# Reading an antibody interface on a Paraburkholderia death domain-containing protein

The antibody Fv discussed here covers a compact surface on a death domain-containing protein from Paraburkholderia: two helical stretches and the short loop between them, with a mix of charged and hydrophobic side chains. Both the structures and the binding effects are computed, so read each result as a prediction rather than a measurement.

Target sequence: MVPYLSERENSIEHVNATCLRLFDRWCETRSVVPLTYLLRAWPMMNGDPETLRRLATALREIRRQHLHDSNDTAFQEICELSDCVEDLLALSSLPTWLTSGW

Starting Fv: VH: EVQLVESGGGLVQPGRSLRLSCTASGFTFSDYKISWVRQAPGKGLEWVAEILKTSLGGHTEYAESVKGRFTISRDDSKSIVYLQMNSLRTEDTALYYCTRERYTISEYGDRFFFYMDVWGKGTTVTVSS VL: DIQMTQSPSSVSASVGDRVTITCRASQSVGLYLNWYQQKPGKAPKLLIYAASTLQSGVPSRFSGSGSGTDFTLTISSLQPEDFASYFCQQIGGARITFGGGTKVEME

Numbering is sequential along each chain, not by an antibody scheme. Each design is compared with the parent sequence, meaning the best one so far.

## The light chain and CDR-H1 around the target loop

The first design changes light-chain G to Q at position 92, in CDR-L3, and comes out level in the prediction. Either residue only grazes target R30 and V32. Neighboring light-chain G93 gains a backbone-to-backbone hydrogen bond with target R30, without evident benefit, and the parent sequence stays.

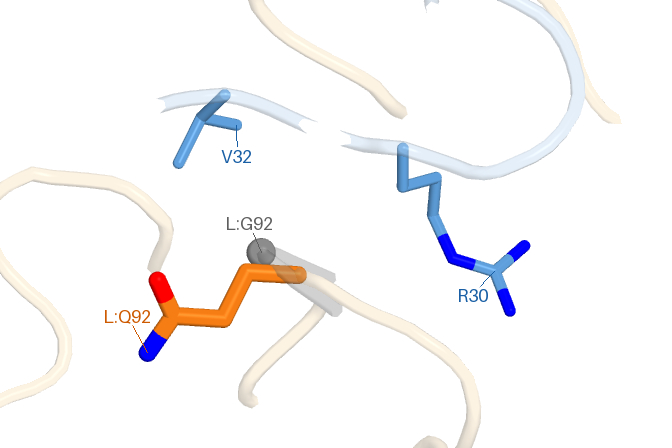
Light-chain G to Q at position 92 beside target R30 and V32, with the old side chain gray, the new one orange and target residues blue. Here and below, any dashes link polar atoms that lie close in one sampled model; some don't hold up in repeat predictions, and the text doesn't count them.

With heavy-chain K to W at position 33 and light-chain I to W at position 96, the modelled interaction gets far weaker. In the parent sequence, the CDR-H1 lysine rests against target E28 and hydrogen-bonds to its backbone, while the CDR-L3 isoleucine lies against target R30. Two tryptophans may be too bulky here, but the variant cannot be placed reliably, so its contacts are unknown.

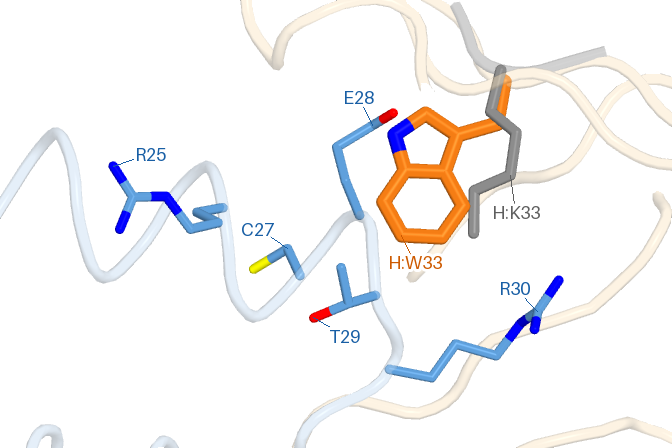
Heavy-chain K to W at position 33, laid onto the parent's pose, with target R25, C27, E28, T29 and R30.

Combining heavy-chain S to G at position 106 with light-chain G to K at position 92 and A to R at position 94 is computed to be neutral. The heavy-chain site, in CDR-H3, has no lasting target contact either way, and the new lysine finds none. Light-chain positions 93 and 94 lose their backbone hydrogen bonds to target R30; the contacts do not explain why this is tolerated. Nothing is carried forward.

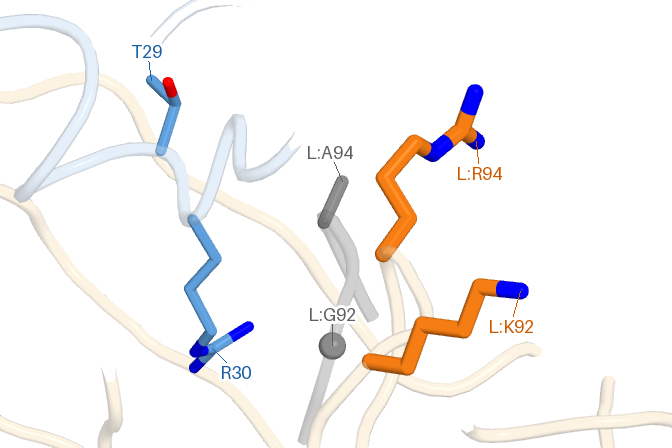
Light-chain A to R at position 94 and G to K at position 92, with target T29 and R30.

## CDR-H2 and the light chain, from the acidic patch across the loop

Heavy-chain K to R at position 53 leaves the modelled interface about as good as before. The lysine forms a salt bridge with target D24 and a backbone hydrogen bond to target E28. Arginine pairs with both acids, but that hydrogen bond disappears, as does the contact between heavy-chain L56 and target D24. Gains and losses may cancel, and lysine stays.

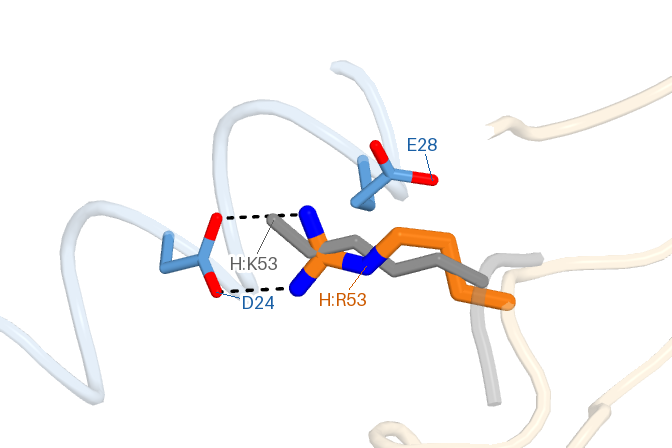
Heavy-chain K to R at position 53, with target D24 and E28.

A design carrying heavy-chain L to G at position 52, plus light-chain A to R at position 94 and I to V at position 96, comes out ahead in the prediction. It becomes the parent sequence.

Glycine gives up most of the leucine's contact with target E28, valine only brushes target R30, and arginine keeps the alanine's backbone hydrogen bond to that residue. Heavy-chain K53 also loses its salt bridge to target D24, and heavy-chain L56 leaves target R25. These losses do not explain a gain. Glycine might let CDR-H2 settle more comfortably, but this design cannot separate the three substitutions.

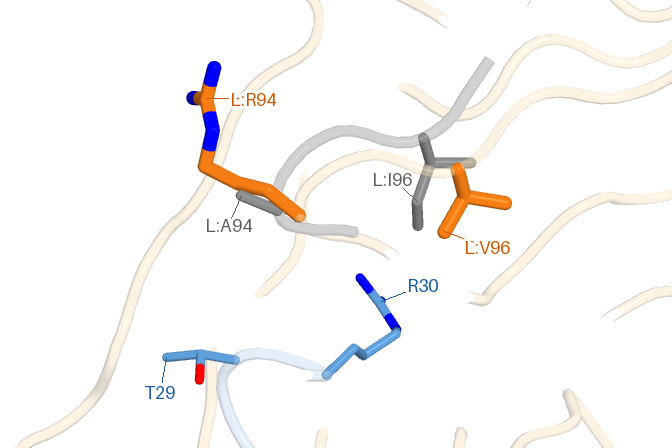
Light-chain A to R at position 94 and I to V at position 96, with target T29 and R30.

Next come light-chain Y to F at position 32 and G to Q at position 92, and the modelled interface improves. Both are kept. In CDR-L1, phenylalanine covers target V32 as tyrosine does, and a ring without the hydroxyl may better suit that nonpolar partner.

Glutamine again makes only light contact, while light-chain G93 gains its backbone-to-backbone bond with target R30. Light-chain R94 loses its bond to that arginine, and heavy-chain K33 stops leaning on target E28. Since glutamine alone is neutral in the starting Fv, the phenylalanine or the combination may be responsible, though the background differs.

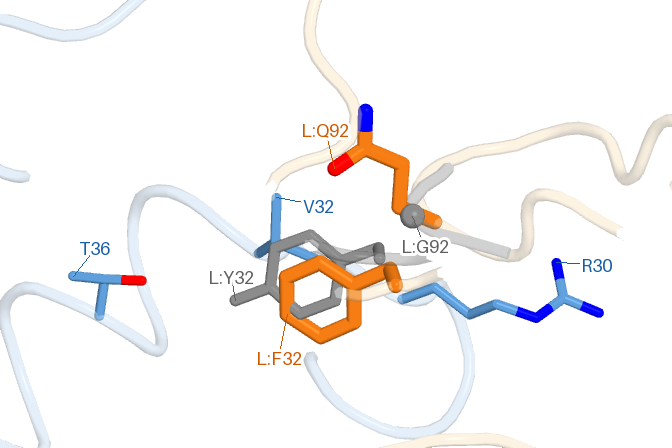
Light-chain Y to F at position 32 and G to Q at position 92, with target R30, V32 and T36.

## The heavy chain along the helices

When heavy-chain F goes to V at position 112, the modelled interaction gets stronger, and valine joins the parent sequence. The CDR-H3 phenylalanine lies across target V32, L35, T36 and L39. Valine keeps target L35 and otherwise turns to F23 and C27 on the other helical stretch. The small branched side chain plausibly fits better between the helices, a reminder that placement can matter more than hydrophobic bulk.

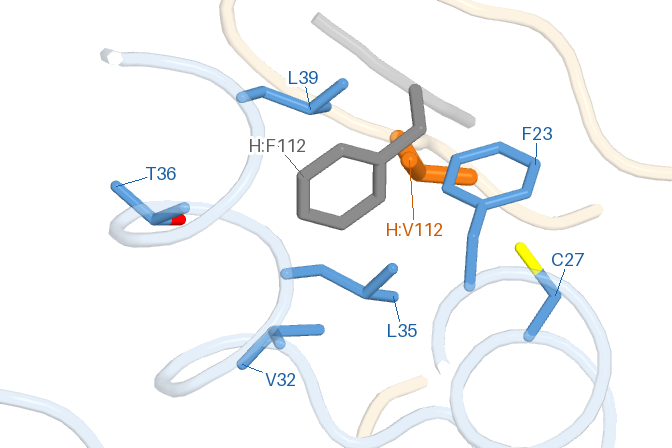
Heavy-chain F to V at position 112, with target F23, C27, V32, L35, T36 and L39.

Heavy-chain L to D at position 56, together with R to P at position 111, is computed to be unfavorable and is dropped. The leucine sits against target D24 and E28, so aspartate brings a negative charge next to two others. The arginine skims target L39, whereas proline skims target T36, and adjacent heavy-chain V112 loses target F23 and C27. Charge repulsion, a reshaped CDR-H3 or both could account for the result.

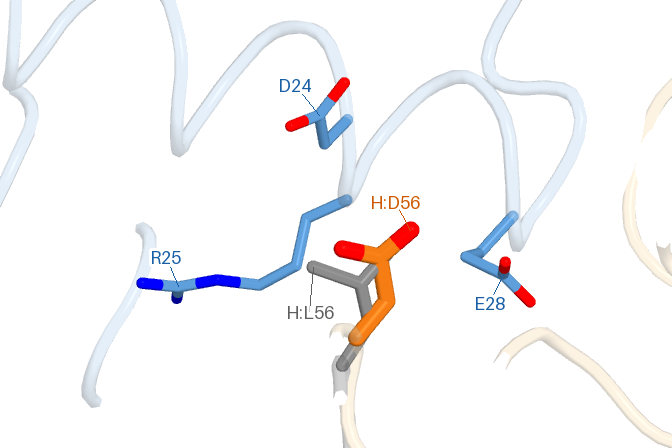
Heavy-chain L to D at position 56, with target D24, R25 and E28.

## CDR-L3 and CDR-H2 at the margins

Returning light-chain R to A at position 94 makes no appreciable difference to the prediction. Both residues have only glancing contact with target T29 and R30, which suggests the long charged side chain contributes little. The parent sequence retains arginine.

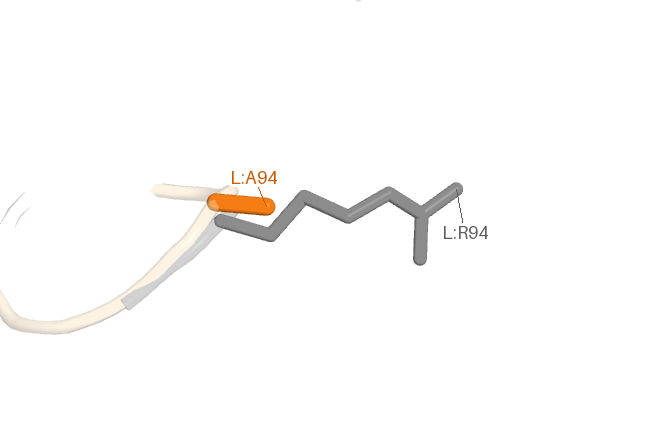
Light-chain R to A at position 94, with no target residue close enough to be drawn.

Light-chain V to I at position 96 is about equal by the score, so valine stays. Isoleucine's extra carbon restores packing against target R30, and heavy-chain E101 also gains packing there. With both light-chain reversions individually neutral, heavy-chain G52 becomes the likeliest source of the earlier triple substitution's gain, although it is never tested alone.

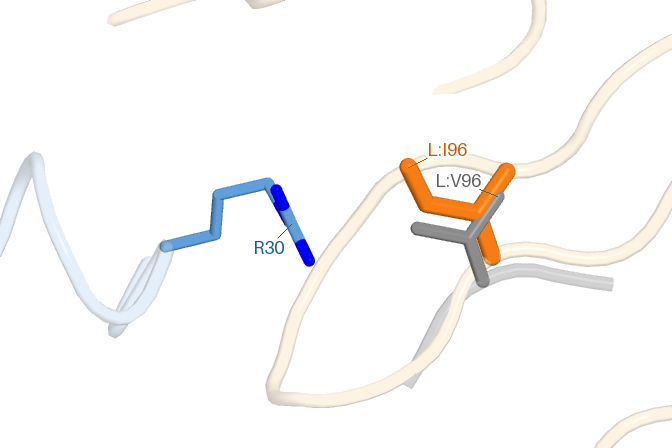
Light-chain V to I at position 96, with target R30.

After heavy-chain K to N at position 53, the modelled interaction is essentially unchanged, and lysine remains. The shorter asparagine no longer rests against target E28 but preserves the backbone hydrogen bond to it. A positive charge therefore seems dispensable here.

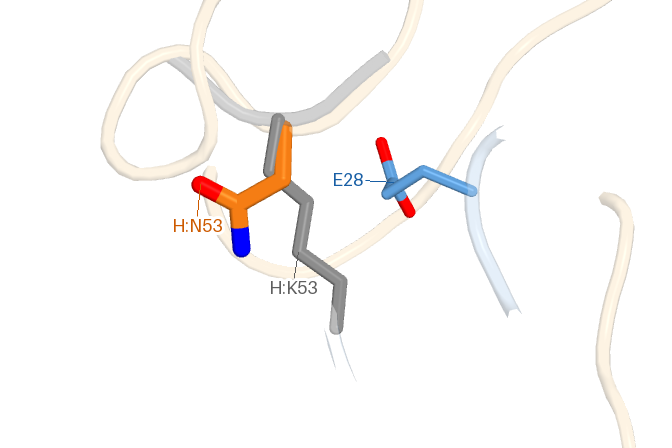
Heavy-chain K to N at position 53, with target E28.

Another design combines heavy-chain K to S at position 53 and Y to W at position 103 with light-chain G to D at position 93. It roughly ties in the prediction and is not carried forward. Serine keeps the backbone bond to target E28, and tryptophan covers target F23 and C27 just as tyrosine does. Aspartate retains the glycine's bonds to target R30 and adds one to the backbone of target V32. Preserving the main contacts may be why so much change is tolerated.

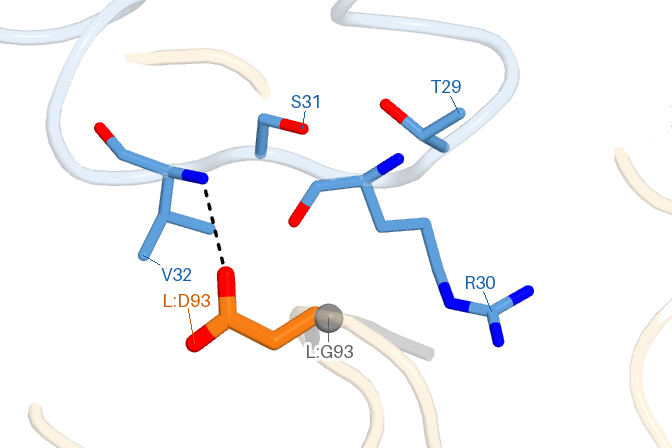
Light-chain G to D at position 93, with target T29, R30, S31 and V32.

## The heavy chain around target E28 and R30

With heavy-chain E to F at position 101, the modelled interface deteriorates, so glutamate stays. This CDR-H3 acid forms a salt bridge with target R30, whereas phenylalanine simply lies against it. Light-chain R94 regains a backbone bond to that arginine, but light-chain G93 loses its backbone-to-backbone bond and light-chain Q92 loses contact with target V32. As a single substitution, this is the clearest suggestion that packing cannot replace charge pairing here.

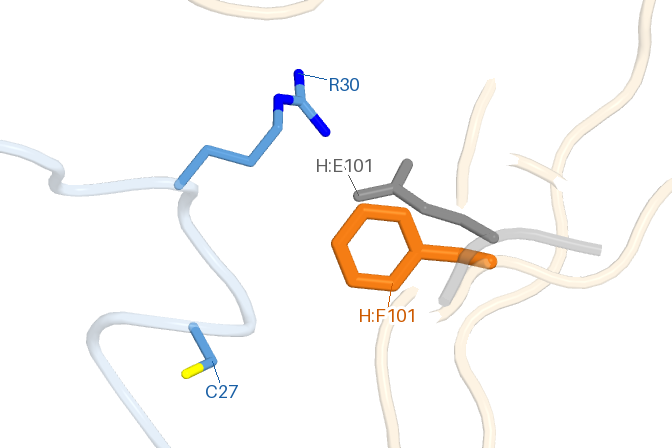
Heavy-chain E to F at position 101, with target C27 and R30.

The design with heavy-chain E to Y at position 50 and G to N at position 52 is inferior by the score and is set aside. Tyrosine trades the other salt bridge to target R30 for packing. Asparagine touches and hydrogen-bonds to target E28, which glycine hardly reaches. The lost charge pair is a plausible cause, but putting a side chain back at heavy-chain position 52 may also cost something.

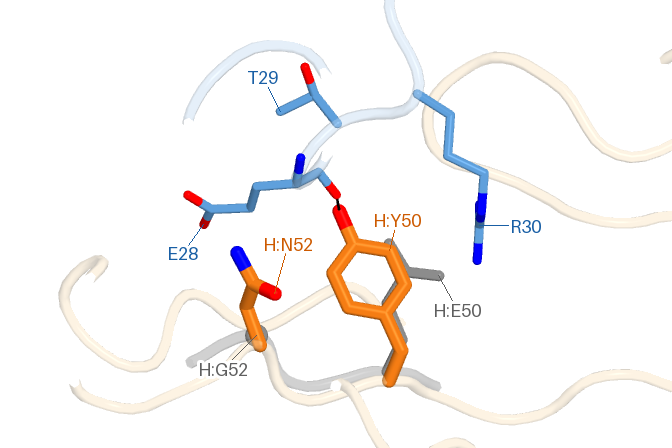
Heavy-chain E to Y at position 50 and G to N at position 52, with target E28, T29 and R30.

Heavy-chain K to Y at position 33, paired with Y to M at position 103, comes out far behind in the prediction, and neither is kept. The new tyrosine maintains the hydrogen bond to the target E28 backbone and adds packing, while methionine still covers target F23 and C27.

Nearby contacts shift both ways. Some form with target E28 and R30, but heavy-chain K53, H59 and I105 lose their packing against target E28, T29 and F23, respectively. This does not clearly explain so large a drop. Both designs with an aromatic at heavy-chain position 33 fare very poorly, hinting at crowding, though each carries a second substitution.

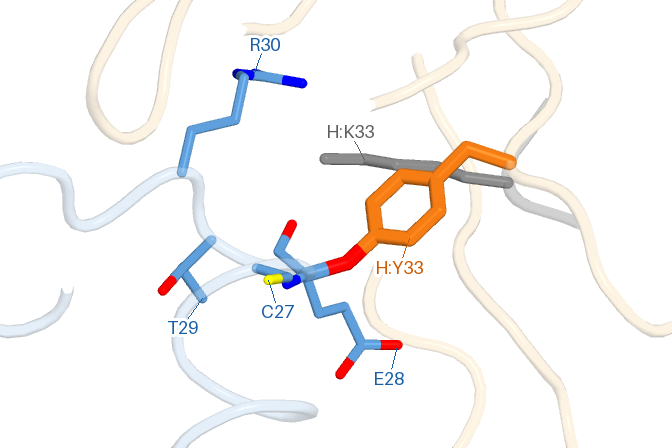
Heavy-chain K to Y at position 33, with target C27, E28, T29 and R30.

## The interface as a whole

The best design overall carries heavy-chain G52 and V112 with light-chain F32, Q92, R94 and V96. It is far superior to the starting Fv by the score, and its interface is modelled with confidence.

Final Fv: VH: EVQLVESGGGLVQPGRSLRLSCTASGFTFSDYKISWVRQAPGKGLEWVAEIGKTSLGGHTEYAESVKGRFTISRDDSKSIVYLQMNSLRTEDTALYYCTRERYTISEYGDRVFFYMDVWGKGTTVTVSS VL: DIQMTQSPSSVSASVGDRVTITCRASQSVGLFLNWYQQKPGKAPKLLIYAASTLQSGVPSRFSGSGSGTDFTLTISSLQPEDFASYFCQQIQGRRVTFGGGTKVEME

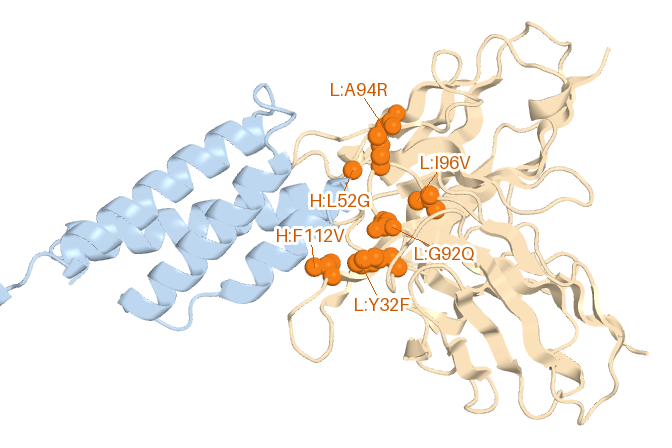
The whole final complex, with the target pale blue, the binder pale orange and side chains that differ from the start as orange spheres.

The predictions favor a binder built around target R30. Heavy-chain E50 and E101 supply the negative charges, heavy-chain F114 and light-chain I91 provide nonpolar packing, and the backbone of light-chain G93 adds hydrogen bonds.

On the hydrophobic surface, they favor an aromatic at heavy-chain position 103 and a compact valine at 112 against target F23 and C27, supported by heavy-chain I105. Light-chain F32 and Q92 cover target V32. Near target E28, the preferred combination is heavy-chain K33, G52 and L56, while heavy-chain position 53 and light-chain position 94 accept varied side chains.

The clearest thing to avoid is exchanging an acid beside target R30 for an aromatic. On the less certain evidence of paired substitutions, the predictions also argue against an aromatic at heavy-chain position 33, an acid at 56, methionine at 103 or proline at 111, and against tryptophan at light-chain position 96.